Designing a nanobody against a DnaA C-terminal domain

How does a binder grip a helix end where greasy side chains sit among charged ones? It must cover the nonpolar surface while giving nearby charges and exposed backbone groups a partner, or leaving them in water. The target here is the chromosomal replication initiator DnaA C-terminal domain-containing protein from Alistipes indistinctus. All structures and binding outcomes below are computed predictions, not measurements.

Target sequence: MQKIVERYAAACGFSLEEIIGSSRRSDLSIVRQLIWKRLRDRHASCVELTRLFNRRSHSVIVHGIQRAEGLLEIGDRKALGYQKRMDDV

Starting nanobody: QVQLVEYGGGSVQAGGYLRLSCVASGSISSILAMGWYRQAPGKERELVASISRRGYIYYADSVKGRFTISRDNAKNTVYLQMNSLKPEDTAVYYCAARVSYYSDYDYWGQGTQVTVSS

Structure prediction before any mutation:
Amino acid sequence: MQKIVERYAAACGFSLEEIIGSSRRSDLSIVRQLIWKRLRDRHASCVELTRLFNRRSHSVIVHGIQRAEGLLEIGDRKALGYQKRMDDV
Amino acid sequence: QVQLVEYGGGSVQAGGYLRLSCVASGSISSILAMGWYRQAPGKERELVASISRRGYIYYADSVKGRFTISRDNAKNTVYLQMNSLKPEDTAVYYCAARVSYYSDYDYWGQGTQVTVSS
Repeated sequence: MQKIVERYAAACGFSLEEIIGSSRRSDLSIVRQLIWKRLRDRHASCVELTRLFNRRSHSVIVHGIQRAEGLLEIGDRKALGYQKRMDDV
Repeated sequence: QVQLVEYGGGSVQAGGYLRLSCVASGSISSILAMGWYRQAPGKERELVASISRRGYIYYADSVKGRFTISRDNAKNTVYLQMNSLKPEDTAVYYCAARVSYYSDYDYWGQGTQVTVSS
């Protein structure tokens, strides 16, 4: 799991350390939540995601995925751009 | 394959209210989001508010706190409640629908005029 997270992060211009960390920068938050969605769509467990990203609860992951889905649905330009970069991985 | 019809435009004085509605028909299950664009004379069309299939909502900064978007799924209708209207809100308002994750809003109504006089 960690290796694929690193590849997705790098495609979006972030290091593994930045992406699994706690920074709340707007672009970093969007990319993190898109990675969570992509991994959940590929059957990664919320427990594994919570541990890797050092979050205090599964609900953080669930809400982040819901936000990513909403951003993609309304056509948020940043979310669409980052998703396209991840598709190239 | 999606048809959109707007209702509710008109003229009001500054500080007034209007409620727009947009009825969708056709391939409704393919709609990811519906929203409202506006275009004032001499300006580019801008996204004012949008609501996604999952209920995620966007507002442009210029309308936050004054406009409210909502949806009635039973009627396939999206509403824009416009409160505290300003002359700067004067524009043609277009309902739009997005059906693809990789494109902009593809389906459009014919537009409805909103005029706010001072």

Numbering is sequential along each chain, not by an antibody scheme. The site centres on target E69 to I74, in a helix, and the following loop at G75 and D76. Every change is made in the binder, on the best design so far, and judged against that design.

Problem: If you try Y56N and Y102H, what outcome for binding would you anticipate?

Solution: A predicted decline. In CDR2, binder Y56 lies against target G70, L71 and I74, while Y102 in CDR3 only grazes the target. The variant has no reliable bound arrangement. Small, polar asparagine may cover that nonpolar patch poorly, though either change could be responsible.

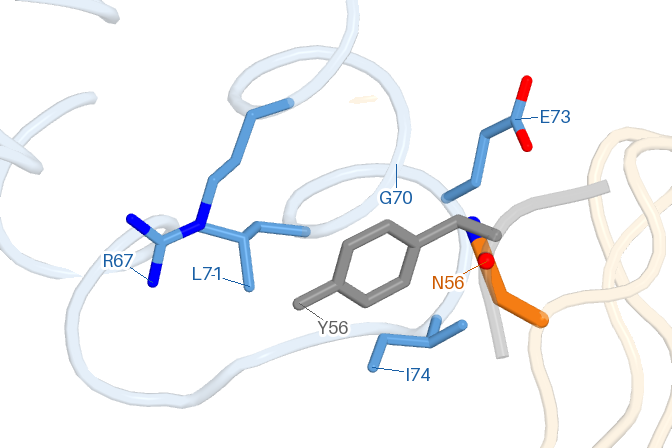
Y56N near target G70, L71 and I74, with the old side chain gray, the new one orange and target residues blue. Here and below, any dashes link polar atoms that lie close in one sampled model; the text goes by what most predictions agree on, which may be fewer bonds.

Problem: Suppose Y56L is introduced alone. What happens to binding?

Solution: It is predicted to weaken. Leucine is nonpolar, but with it replacing the ring over target G70, L71 and I74, the complex cannot be placed with confidence. In this setting, greasiness alone seems insufficient.

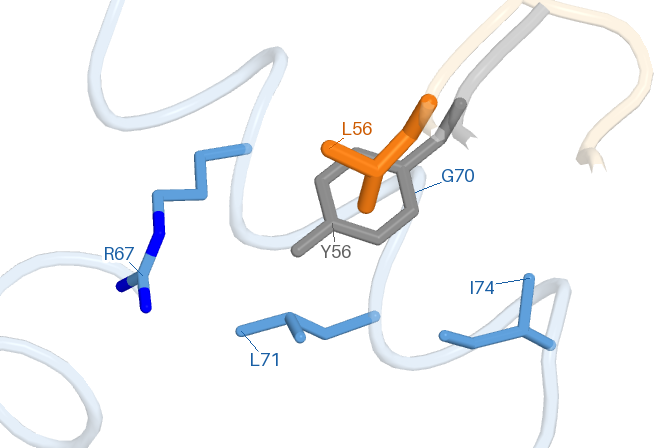
Y56L beside target R67, G70, L71 and I74.

Problem: How does R54G affect recognition of the target?

Solution: Predicted recognition improves, and this becomes the best design so far. Binder R54, in CDR2, forms a salt bridge with target E69 and rests against E73. Glycine gives up both, keeping only a backbone hydrogen bond to E73. Those losses do not explain the gain; perhaps glycine lets the loop settle more comfortably.

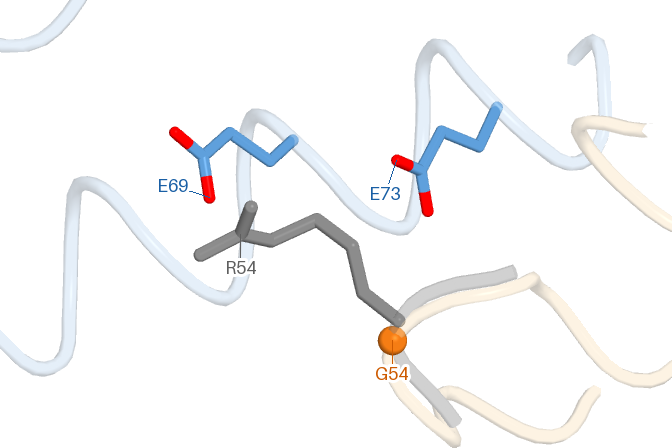
R54G with target E69 and E73.

Problem: If we swap in I51V and Y58Q, does the binder hold on any differently?

Solution: Not really, in the prediction, so neither is kept. Binder position 51 hardly reaches target I74 with either side chain. Q58 preserves the tyrosine's contact with I74 and adds a hydrogen bond to target D76, but binder G54 loses its bond to E73. Gain and loss may cancel.

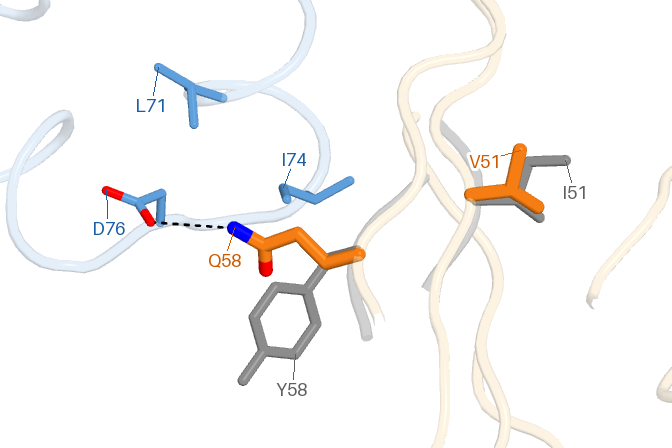
Y58Q and I51V with target L71, I74 and D76.

Problem: Give me a call on I51L with Y56T: keep, cut, or indifferent?

Solution: Cut; predicted binding is far worse, with no dependable complex. Binder I51 is peripheral, whereas Y56 covers target G70, L71 and I74. Threonine may be too short for that job, although leucine at 51 could also disturb the loop.

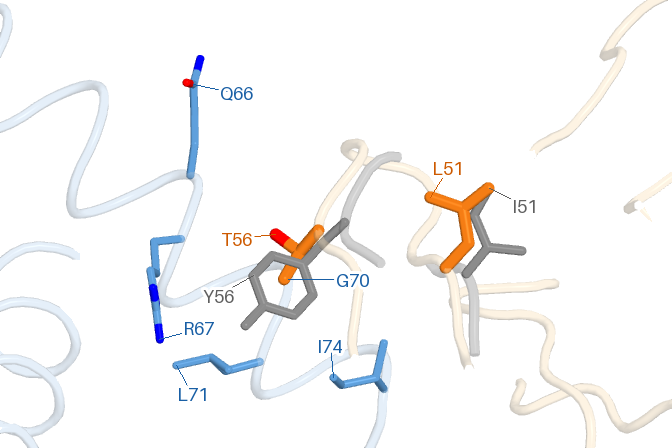
Y56T and I51L near target G70, L71 and I74.

Problem: So if I introduce L32W and Y105R, does binding go down?

Solution: Yes, the predicted drop is large. Binder L32, in CDR1, leans on target E73. Y105, in CDR3, touches target I74 and hydrogen-bonds to its backbone. No convincing placement remains. Tryptophan may crowd the glutamate, and arginine may be a poor neighbour for isoleucine.

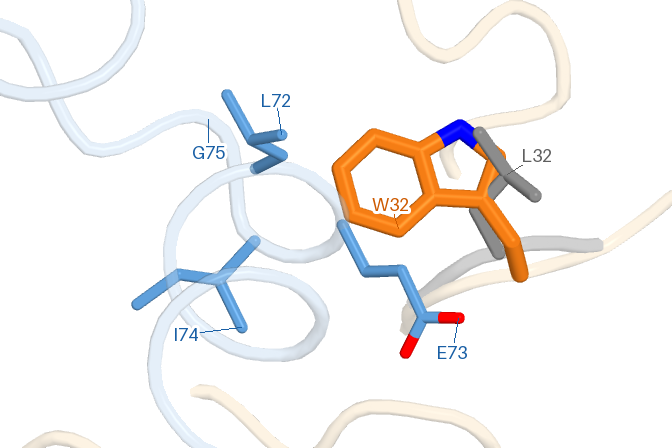
L32W, laid onto the earlier design's pose, near target L72, E73 and I74.

Problem: What would you expect from L32P together with Y56W?

Solution: A steep predicted decline. The changes affect the binder's contacts with target E73 and the G70, L71 and I74 patch, and the bound position becomes uncertain. Proline restricts the backbone and tryptophan needs extra room; either could be the trouble.

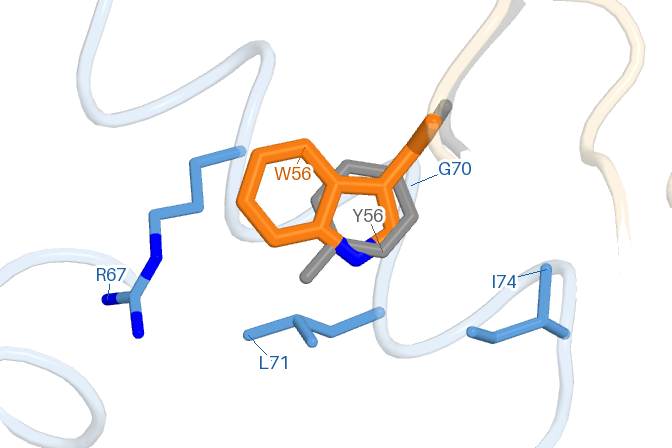
Y56W beside target R67, G70, L71 and I74.

Problem: Suppose only L32Y is made. What happens?

Solution: Binding is expected to weaken greatly, and the model finds no trustworthy complex. This isolates binder position 32. Leucine's fit against target E73, or its support of its own loop, appears hard to reproduce with a ring.

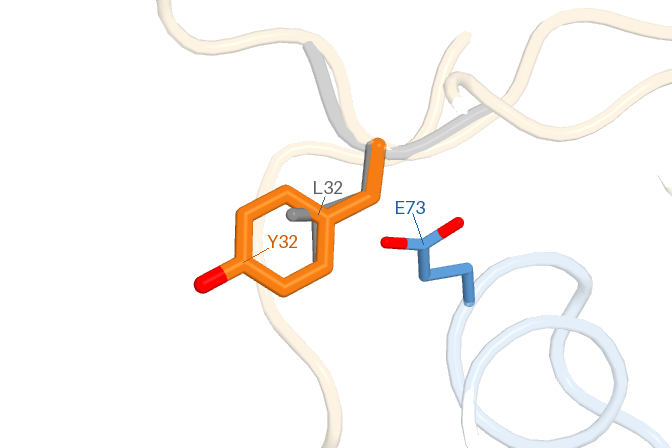
L32Y beside target E73.

Problem: What do R53L and R98K do to recognition?

Solution: Predicted recognition suffers badly, leaving no clear bound geometry. In the best design so far, binder R53 in CDR2 makes a salt bridge with target E73, which leucine cannot do. R98 in CDR3 hydrogen-bonds to the backbone of target L72 and E73 and touches G75. Lysine keeps its charge but has a different bonding geometry. The two effects cannot be separated.

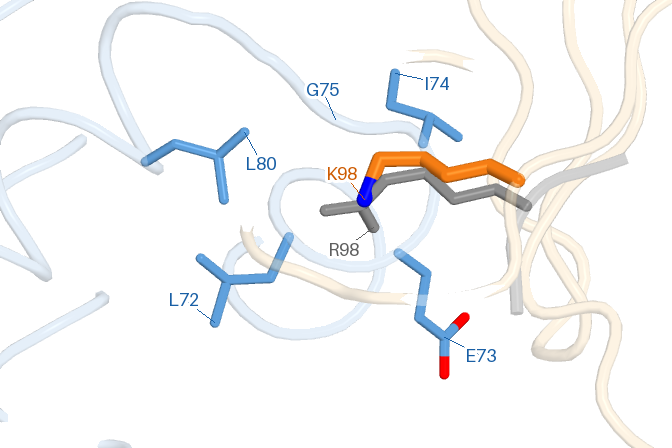
R98K near target L72, E73, I74 and G75.

Problem: With A33P and R53K swapped in, does the hold change?

Solution: Yes, the modelled hold is far weaker, and its geometry is unresolved. Binder A33, in CDR1, sits against target I74, and proline may distort the backbone there. Lysine could in principle still pair with target E73, but keeping that charge does not save this variant.

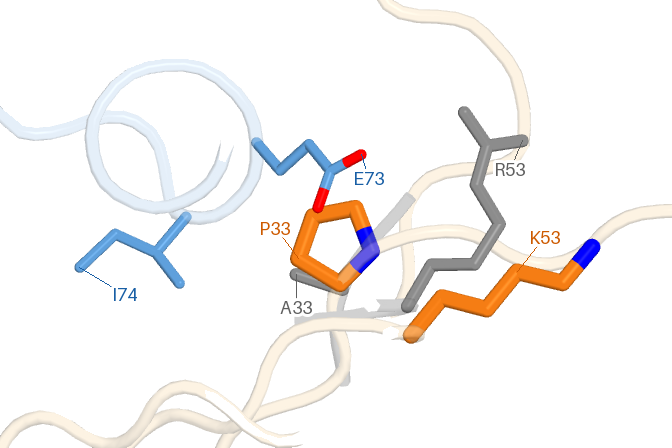
A33P and R53K, laid onto the earlier design's pose, with target E73 and I74.

Problem: Keep, cut, or indifferent on L32M with Y105R?

Solution: Cut; predicted binding worsens sharply, without a credible complex. Methionine is a mild substitute for the leucine against target E73. Suspicion therefore falls on losing the tyrosine at target I74, though neither change is tested alone.

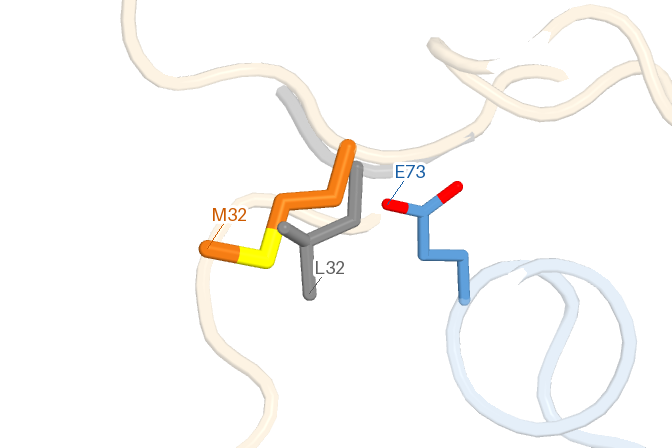
L32M, laid onto the earlier design's pose, beside target E73.

Problem: If I combine Y56L and Y58Q, does binding go down?

Solution: No, it is predicted to go up, and both join R54G in the best design so far. Binder L56 covers target G70, L71 and I74, as tyrosine does. Q58 touches I74 and hydrogen-bonds to target D76, and binder S52 gains contact with G70. Neither change helps in its earlier variant, so leucine's success presumably depends on Q58, G54 or both.

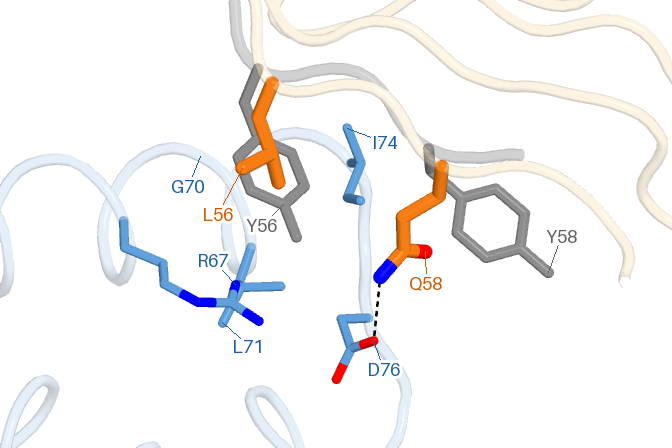
Y56L and Y58Q with target G70, L71, I74 and D76.

Problem: What outcome would you anticipate for S52R and R98T?

Solution: A large predicted decline, with no well-defined complex. Binder S52, in CDR2, nestles against target G70, where arginine probably lacks room. Threonine at 98 may also fail to reach the target backbone at L72 and E73.

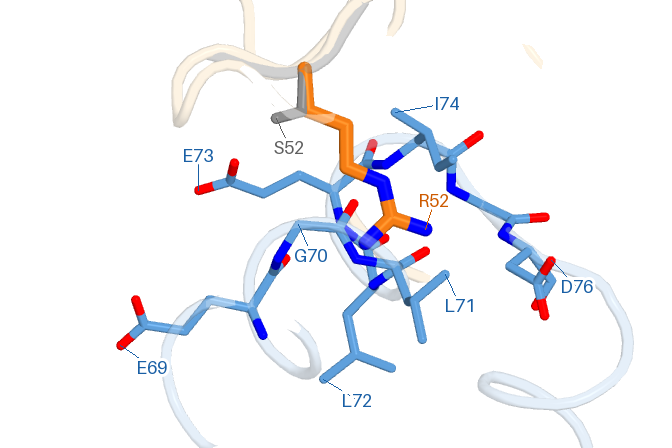
S52R, laid onto the earlier design's pose, near target E69, G70 and E73.

Problem: Suppose L32K and R98Y are introduced. What becomes of binding?

Solution: It is predicted to fall a long way, and the binder's placement is doubtful. Lysine might seem a natural partner for target E73, but it removes leucine's branched shape. Tyrosine brings a rigid ring to where R98 bonds with the target backbone. Either could be at fault.

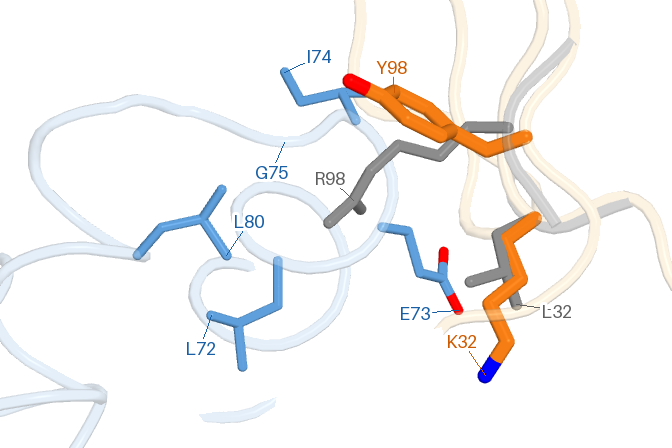
R98Y and L32K, laid onto the earlier design's pose, near target L72, E73 and G75.

Problem: How is recognition affected by D104Y and Y105F?

Solution: It suffers greatly in the prediction. Binder D104 has no lasting target contact by this stage, and tyrosine there gains one with target R77. However, F105 lacks the hydroxyl, loses the hydrogen bond to the backbone of target I74 and scarcely touches that residue. Binder S52 also leaves G70. The losses suggest that the hydroxyl is an anchor, though D104Y may contribute.

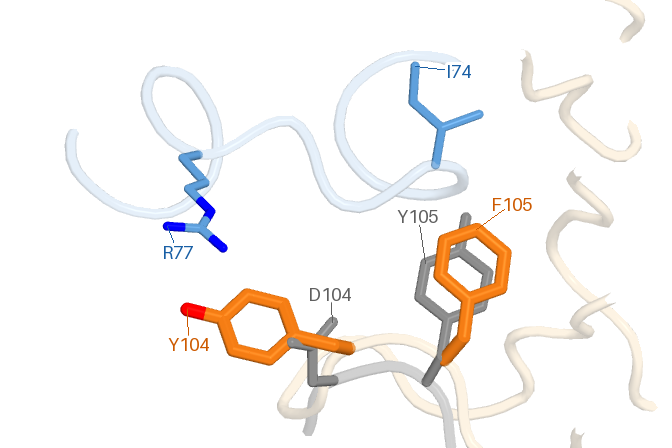
Y105F and D104Y with target I74 and R77.

Problem: If we swap in R98N and Y102S, does the binder hold on differently?

Solution: Yes, it is predicted to hold better, and both changes are carried forward. Binder N98 keeps the hydrogen bond to the backbone of target E73, giving up arginine's contacts with L72 and G75. S102 brushes target L72, I74, G75 and L80, where tyrosine has no stable contact. Binder Y101 gains a hydrogen bond to target E69, while G54 loses its bond to E73. Smaller side chains may let CDR3 reseat, but the credit belongs to the pair.

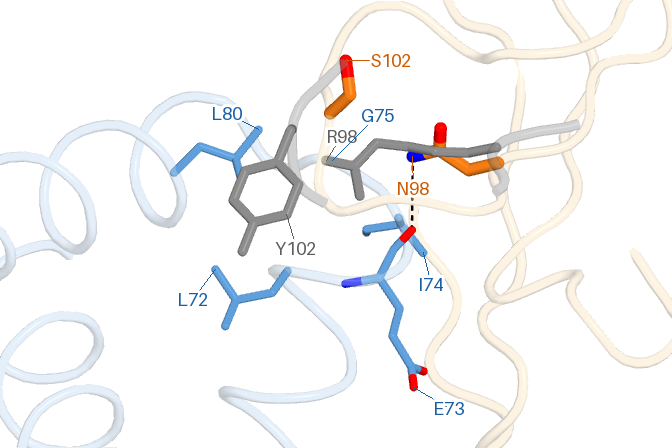
R98N and Y102S near target L72, E73, I74, G75 and L80.

Problem: What is the call on S100A: keep, cut, or indifferent?

Solution: Indifferent; predicted binding is flat, and serine stays. Either residue at this CDR3 position only skims target E73, so the hydroxyl seems to add little.

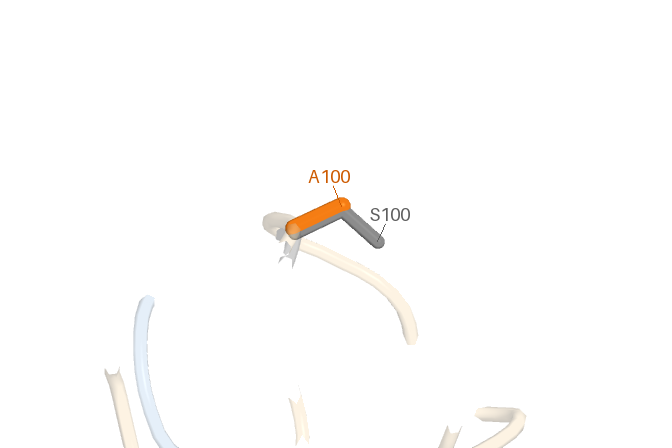
S100A, with no target residue close enough to be drawn.

The best design overall carries R54G, Y56L, Y58Q, R98N and Y102S. It is predicted to bind far better than the start, with moderate confidence in its interface.

Final nanobody: QVQLVEYGGGSVQAGGYLRLSCVASGSISSILAMGWYRQAPGKERELVASISRGGLIQYADSVKGRFTISRDNAKNTVYLQMNSLKPEDTAVYYCAANVSYSSDYDYWGQGTQVTVSS

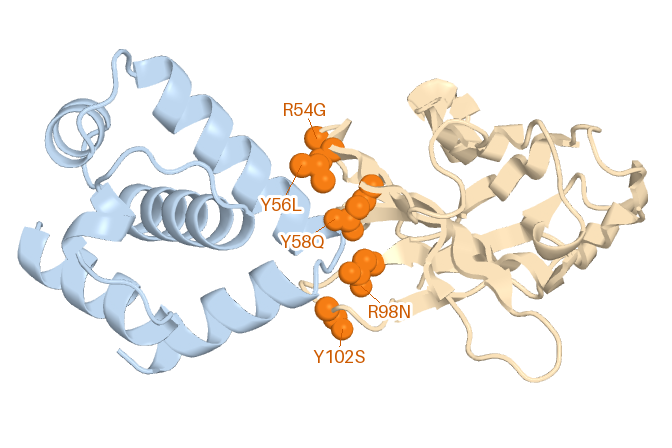
The final complex, with the target pale blue, the binder pale orange and the changed side chains as orange spheres.

The predictions favor a binder that surrounds target I74, here with A33, S50, L56, Q58 and Y105. They favor nonpolar cover over target G70 and L71, with leucine at 56 succeeding alongside G54 and Q58, and a small residue at 52. Target E73 takes a salt bridge from binder R53 and packing from L32 and Y101. The exposed backbone of target E73 and I74 takes hydrogen bonds from binder N98 and Y105. At the rim, neutral polar side chains suffice: binder Y101, Q58 and S103 bond to target E69, D76 and R77, respectively.

The predictions disfavor an aromatic ring at binder position 32. Less certainly, because the changes come in pairs, they disfavor other replacements there, proline at 33, bulk at 52, small polar residues or tryptophan at 56, and loss of R53 or Y105. They also suggest that not every salt bridge is worth keeping, and that a change which fails in one setting can suit another.